The target is a periplasmic protein from Gammaproteobacteria, possibly a single domain of it. Its binding site is a largely helical surface bordered by loops, and the binder is an antibody Fv. All structures and binding changes described here come from computational prediction rather than experiment.

Target sequence: MNQSILFPELEQWQAPSSTITFPAMVNGFQVTCAIRQADLQVLAARVGAEEGHQAPLTLFQALRWQLEEYAEREIIDDAYDDQGWVWISACER

Starting heavy and light chains: VH: QVQLVQSGAEVKKPGASVKVSCKASGYRFLLYFIHWVRQAPGQGLEWIGEFLTLFKYTNYNEKFKSKATMTVDTSTNTAYMELSSLRSEDTAVYYCASEIVLPSDPPNHYWGQGTLVTVSS VL: DIQMTQSPSSLSASVGDRVTITCSASSSVNYLYWYQQKPGKAPKLLIYDASNLQSGVPSRFSGSGSGTDYTFTISSLQPEDIATYYCQQLDTNSWTFGQGTKVEIK

Residues are numbered sequentially along each chain, not by an antibody scheme. At the start, heavy CDR-H1 lies against target Tyr70, Arg73 and Glu74, CDR-H2 covers a patch around target Val47 and Gln66, and CDR-H3 reaches target Val42 and Ala90. Target Arg46 forms salt bridges with heavy Glu50 and Glu99 and hydrogen bonds with light Asn93. Each step is compared with the parent, the best design up to that point.

Against the starting design, heavy Thr53→Pro/Ile100→Val wins on predicted affinity. Position 53, in CDR-H2, has no lasting target contact with either residue, and the shorter Val100 in CDR-H3 only grazes target Arg46 and Ala90, whereas isoleucine rested on Ala90. Nearby, heavy Leu54 gains contact with target Tyr70, and heavy Leu102 with target Val42. The loops may settle better, but neither swap can be credited alone. Both are carried forward.

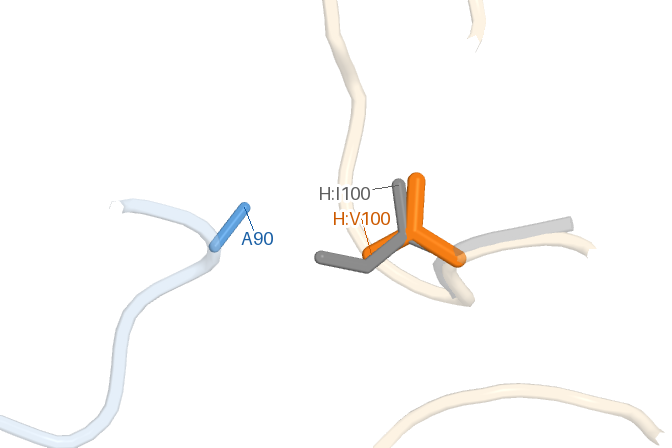
Heavy Ile100→Val beside target Ala90, with the old side chain gray, the new one orange and the target blue. In every panel, a dashed line is a polar contact in that particular model; the text goes by what most predictions agree on, which may be fewer bonds.

The computed affinity of heavy Leu30→Lys/Tyr57→Asp is far lower than the parent's. Leu30 in CDR-H1 lies against target Tyr70 and Arg73, and Tyr57 in CDR-H2 covers target Val47. The variant has no reliable bound structure. Lysine beside an arginine and aspartate against a valine are both plausible liabilities.

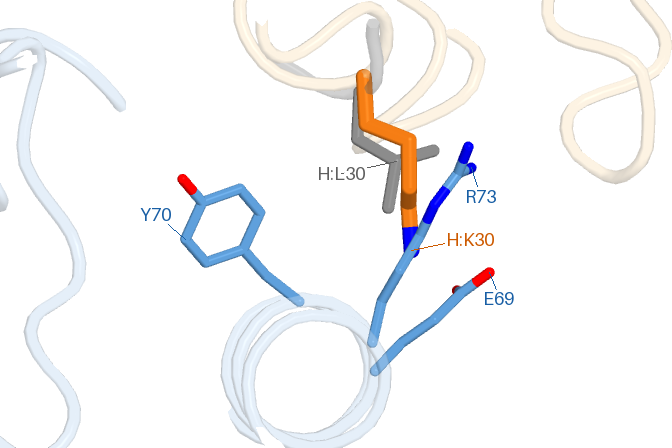
Heavy Leu30→Lys near target Tyr70 and Arg73, with the variant laid onto the parent's pose.

The predicted effect of heavy Leu54→Tyr/Phe55→Glu on binding is strongly unfavorable. In the parent, Leu54 meets target Gln66, Glu69 and Tyr70, while Phe55 sits among target Leu43, Val47, Leu63 and Gln66. The variant cannot be placed with confidence. Burying a carboxylate in this largely nonpolar patch is probably costly, although the bulkier tyrosine may contribute.

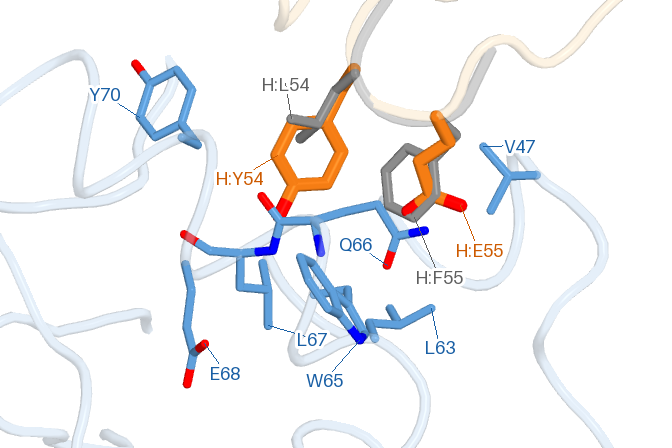
Heavy Leu54→Tyr/Phe55→Glu overlaid on the parent's pose, near target Val47, Leu63, Gln66 and Tyr70.

Introduced into the parent, heavy Phe33→Trp greatly impairs modelled binding. Either ring lies against target Arg46, but with tryptophan, heavy Arg28 loses its packing against target Tyr70, Glu74 and Glu92. The larger ring seems to displace CDR-H1, and a few new contacts elsewhere do not compensate.

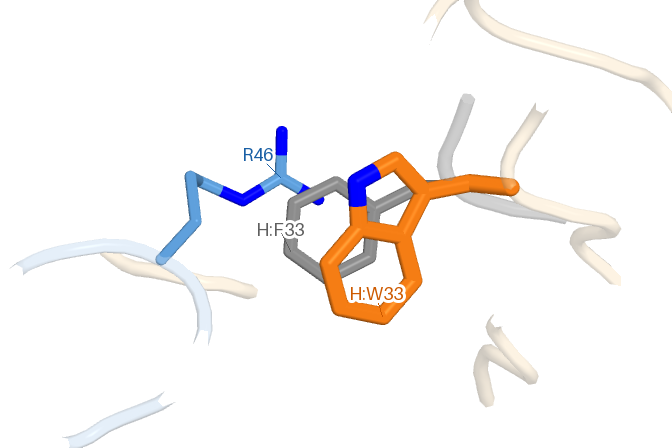
Heavy Phe33→Trp beside target Arg46.

Heavy Arg28→Lys/Leu30→Asn is predicted to be a much worse binder. Arg28 forms salt bridges with target Glu74 and Glu92, and Leu30 covers target Tyr70 and Arg73. No dependable pose emerges for the variant. Since lysine keeps the charge, suspicion falls on the lost leucine surface, but the pair does not separate the two effects.

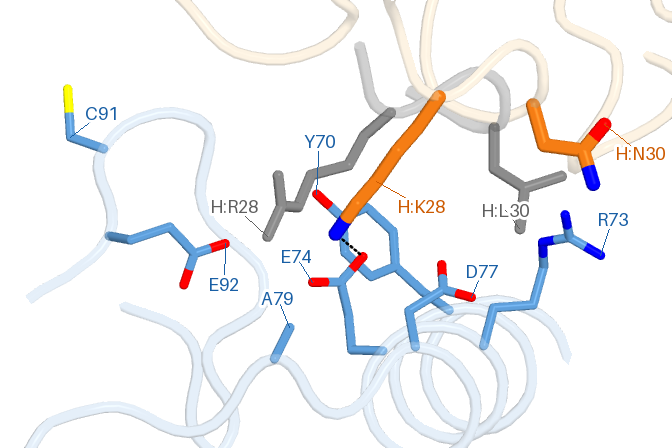
Heavy Arg28→Lys/Leu30→Asn near target Tyr70, Arg73, Glu74 and Glu92.

Heavy Arg28→Gln roughly ties with the parent on predicted affinity. Glutamine stays against target Tyr70 but gives up both salt bridges, and heavy Tyr32 loses its hydrogen bond to target Glu92. The bridges therefore seem to add little overall, perhaps because arginine also lies near the positive target Arg93. The parent keeps Arg28.

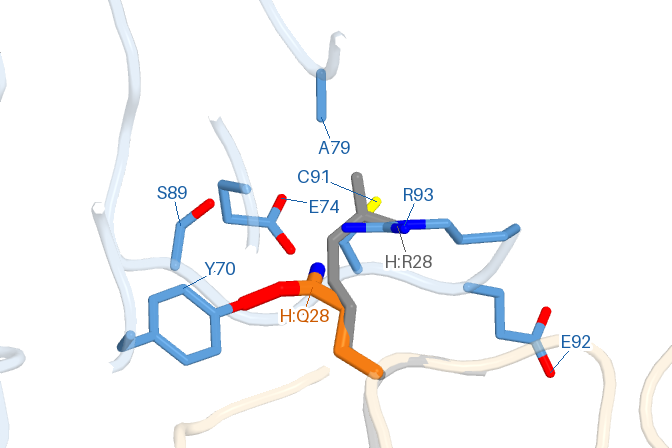
Heavy Arg28→Gln near target Tyr70, Glu74, Glu92 and Arg93.

With heavy Val100→Trp, expected affinity falls far below the parent's. Tryptophan presses against target Ala90, which valine only brushed, and hydrogen bonds to its backbone. However, heavy Arg28 and Leu30 both come away from target Tyr70. A bulky residue here apparently makes local contacts at the expense of another loop.

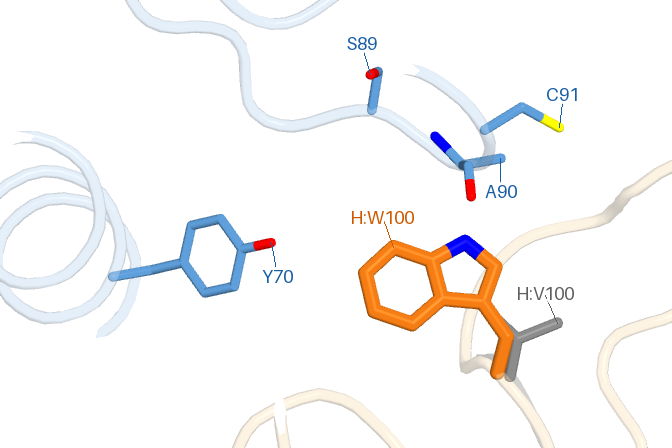
Heavy Val100→Trp near target Tyr70 and Ala90.

For heavy Phe29→Leu/Leu31→Gln, the computed effect on binding is very unfavorable. Position 29 loses its marginal contact with target Arg73. Gln31 lies on target Tyr70, as leucine did, and adds a hydrogen bond to target Glu74, but heavy Arg28 no longer packs against Tyr70, Glu74 or Glu92. Either swap could be reshaping CDR-H1.

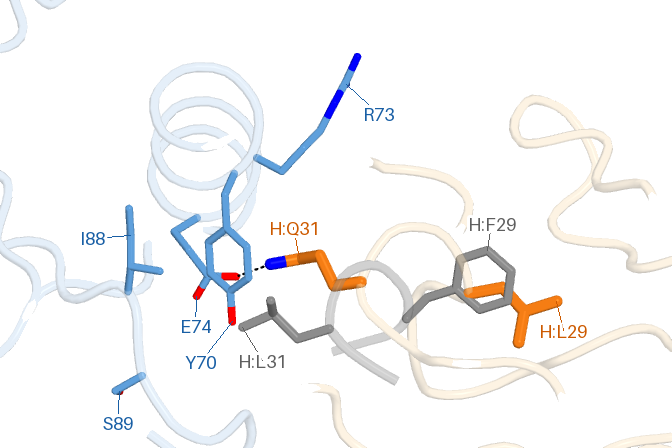
Heavy Phe29→Leu/Leu31→Gln near target Tyr70, Arg73 and Glu74.

Heavy Leu31→Ser/Tyr32→Gln is predicted to impair binding severely. The parent's Leu31 rests on target Tyr70 and its Tyr32 hydrogen bonds to target Glu92, while the variant's placement is uncertain. Two smaller polar residues probably offer too little surface here.

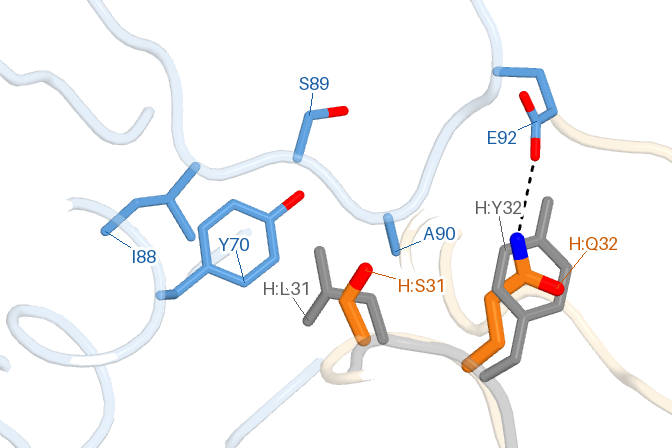
Heavy Leu31→Ser/Tyr32→Gln near target Tyr70 and Glu92.

Heavy Arg28→Asp makes a worse binder in the model. Aspartate trades the salt bridges to target Glu74 and Glu92 for one to target Arg73, and comes close to the negative target Asp77. Heavy Leu30 also leaves target Tyr70. Given the tie with glutamine, this mostly acidic neighborhood seems to tolerate a neutral amide better than a negative charge.

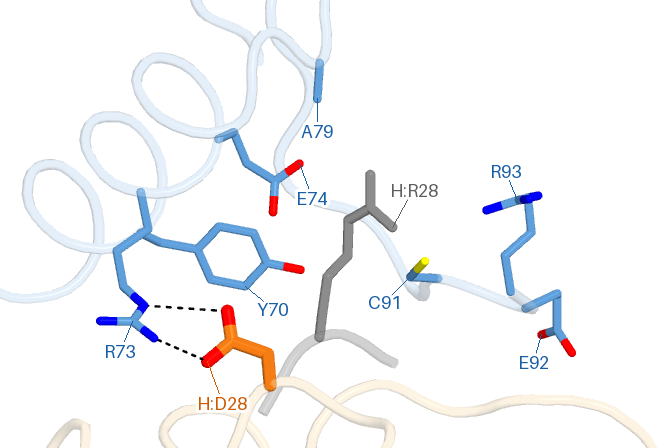
Heavy Arg28→Asp near target Arg73, Glu74 and Glu92.

Against the parent, heavy Asn108→Lys wins on computed affinity. This CDR-H3 asparagine makes no sustained target contact, whereas lysine hydrogen bonds to the backbone of target Ala90. Heavy Val100 also settles against Ala90, although heavy Leu102 leaves target Val42. Lysine's length probably lets it reach a carbonyl that asparagine cannot. The swap joins the parent.

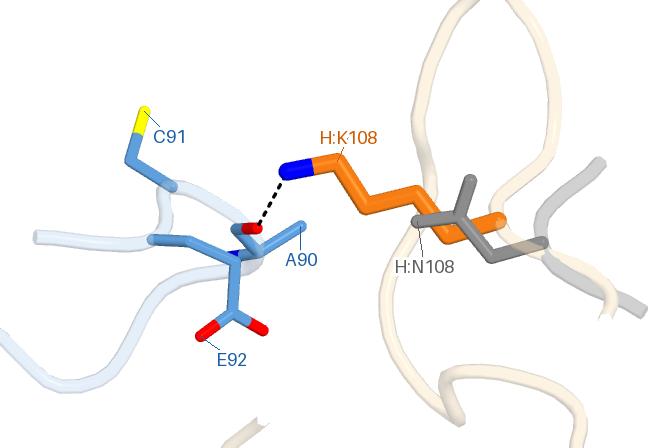
Heavy Asn108→Lys near target Ala90, Cys91 and Glu92.

The modelled affinity of heavy Arg28→Tyr is far lower than that of this new parent. Arginine here has its two salt bridges plus hydrogen bonds to target Tyr70 and the Cys91 backbone, while tyrosine meets only target Arg73. The binder shifts, and heavy Leu30 and Leu54 lose target Tyr70. Because glutamine was tolerated earlier, the rigid ring is a likelier cause than the missing charge.

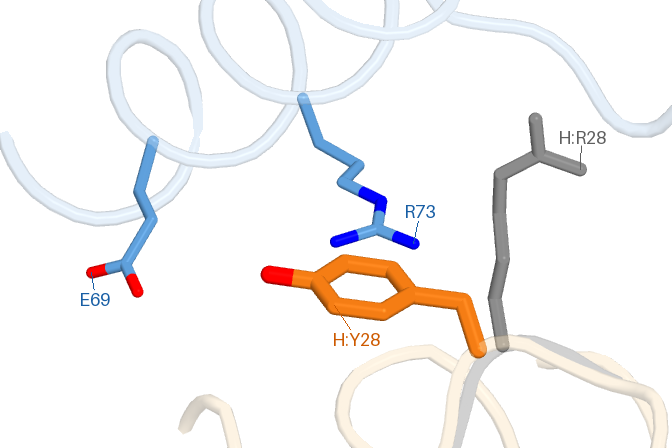
Heavy Arg28→Tyr near target Glu69 and Arg73, with the parent laid onto the new pose.

The predicted effect of heavy Pro103→Leu on binding is favorable. Proline in CDR-H3 touches only target Val42. Leucine covers both Ala38 and Val42, and its backbone hydrogen bonds to target Asp39, while heavy Leu102 gains target Ile88. The gain plausibly combines added nonpolar contact with a backbone NH, which proline lacks. This variant becomes the parent.

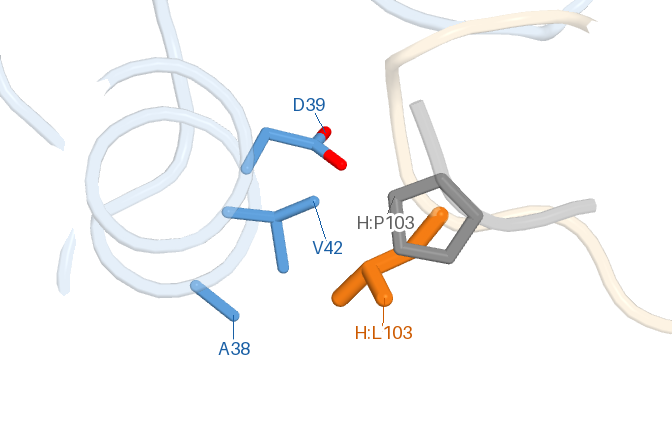
Heavy Pro103→Leu beside target Ala38, Asp39 and Val42.

When introduced into this binder, heavy Leu52→Gln sharply weakens predicted binding. Leucine in CDR-H2 only skims target Leu43 and Val47. Glutamine makes firmer contact with Val47, and heavy Leu102 loses target Ile88. These small changes hardly explain the loss, though an amide may be poorly solvated against this nonpolar patch.

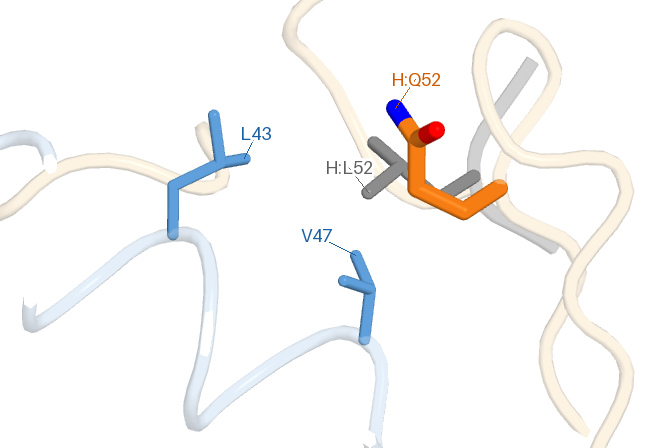
Heavy Leu52→Gln beside target Leu43 and Val47.

Heavy Leu31→Asn is expected to be a far worse binder. Leucine lies against target Tyr70, and with asparagine the model finds no convincing complex. This single swap agrees with the pairs containing glutamine and serine, suggesting that the target ring needs a nonpolar partner here.

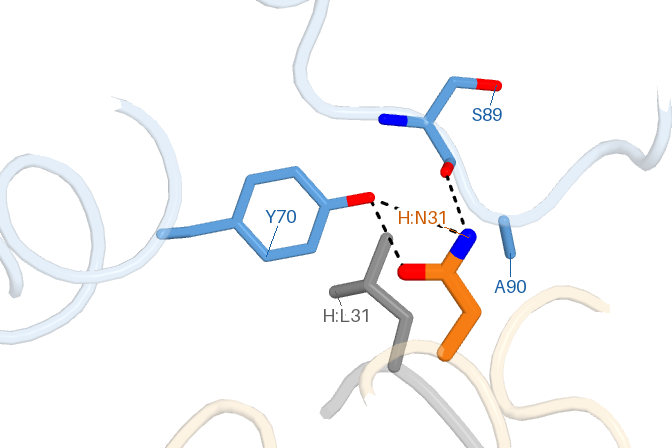
Heavy Leu31→Asn near target Tyr70, Ser89 and Ala90.

Against the parent, heavy Leu103→Tyr loses heavily on predicted affinity. The contacts with target Ala38 and Val42 and the hydrogen bond to target Asp39 all disappear, leaving tyrosine just grazing target Ala90. It too has a backbone NH, so the benefit at this position seems to require a side chain that fits the helix.

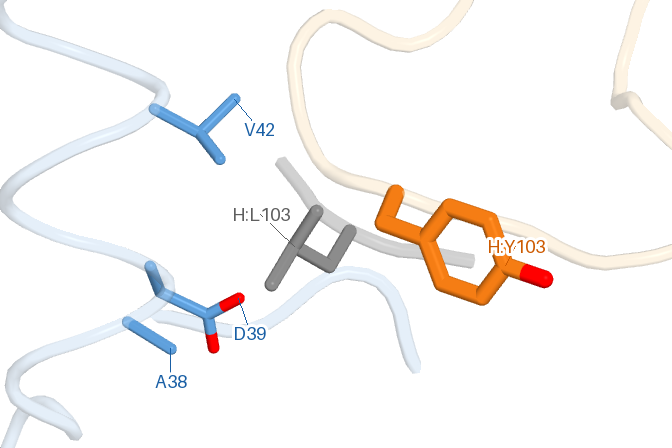
Heavy Leu103→Tyr near target Ala38, Asp39 and Val42.

With heavy Val101→Arg, computed affinity is much lower. Valine in CDR-H3 nestles against target Leu43 and Arg46, and the variant yields no trustworthy pose. A long, positive side chain would probably crowd this spot and repel Arg46.

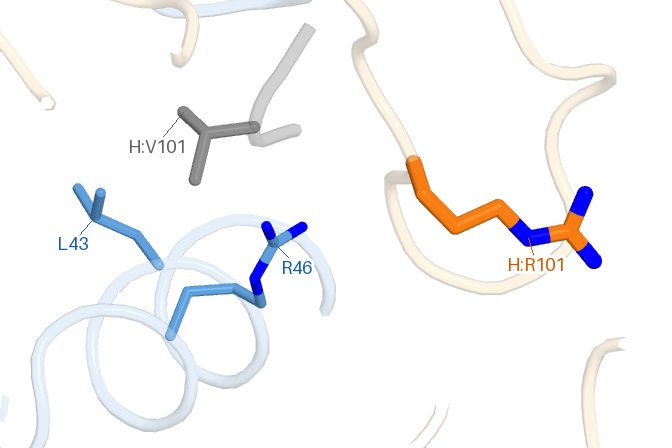
Heavy Val101→Arg overlaid on the parent's pose, beside target Leu43 and Arg46.

The modelled effect of heavy Leu30→Tyr on binding is strongly unfavorable. Tyrosine keeps leucine's contact with target Arg73 but not with Tyr70. Farther away, heavy Glu50 loses its salt bridge to target Arg46, heavy Leu54 leaves target Gln66, and heavy Phe55 leaves target Leu63. The ring appears to unseat CDR-H2 as well. Like the lysine and asparagine variants, this one suggests that leucine's shape and nonpolar surface suit the position.

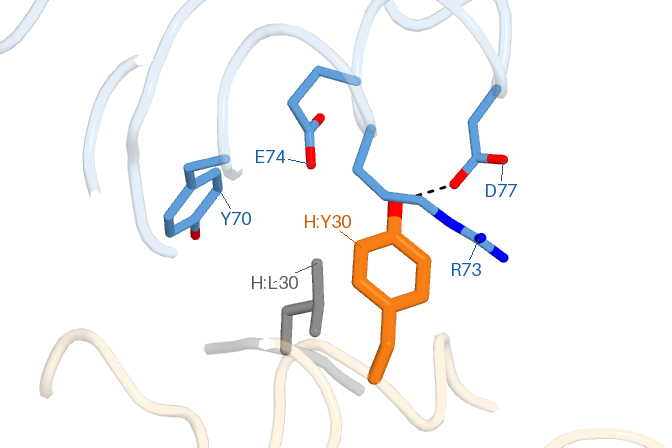
Heavy Leu30→Tyr near target Tyr70 and Arg73.

The best design overall carries heavy Thr53→Pro/Ile100→Val/Pro103→Leu/Asn108→Lys and an unchanged light chain. It is predicted to bind far better than the starting design, and its interface is modelled with confidence.

Final heavy and light chains: VH: QVQLVQSGAEVKKPGASVKVSCKASGYRFLLYFIHWVRQAPGQGLEWIGEFLPLFKYTNYNEKFKSKATMTVDTSTNTAYMELSSLRSEDTAVYYCASEVVLLSDPPKHYWGQGTLVTVSS VL: DIQMTQSPSSLSASVGDRVTITCSASSSVNYLYWYQQKPGKAPKLLIYDASNLQSGVPSRFSGSGSGTDYTFTISSLQPEDIATYYCQQLDTNSWTFGQGTKVEIK

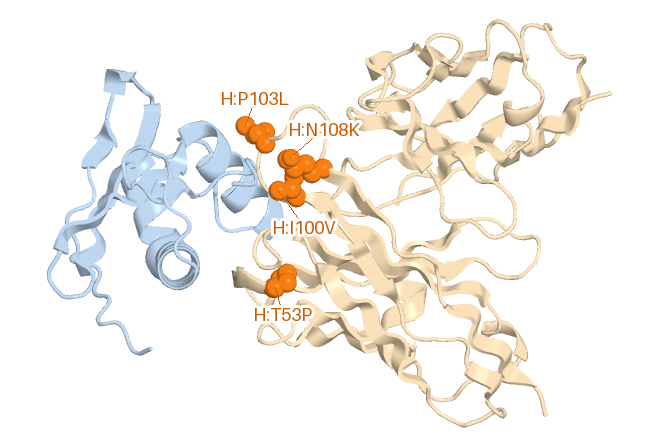
The final complex, with the target pale blue, the binder pale orange and the side chains that differ from the start as orange spheres.

The predictions favor closely fitting nonpolar side chains around a charged anchor. Target Arg46 is paired with heavy Glu50 and Glu99 and flanked by heavy Phe33 and Val101. Target Tyr70 is best met by leucines at heavy 30, 31 and 54, and the patch of target Leu43, Val47 and Leu63 by heavy Phe55, with heavy Leu52 and Tyr57 alongside. In heavy CDR-H3, the model prefers a compact residue at 100, leucine at 103 against target Ala38 and Val42, and lysine at 108, although the lysine's hydrogen bond is not evident in the final complex. Heavy 28 accepts arginine or glutamine, but not aspartate or tyrosine.

The swaps to avoid, on these predictions, put polar or charged groups on the nonpolar patches, a positive charge beside target Arg46, or larger rings at heavy 30, 33, 100 and 103. A new hydrogen bond or salt bridge is not favored when it costs the packing around target Tyr70.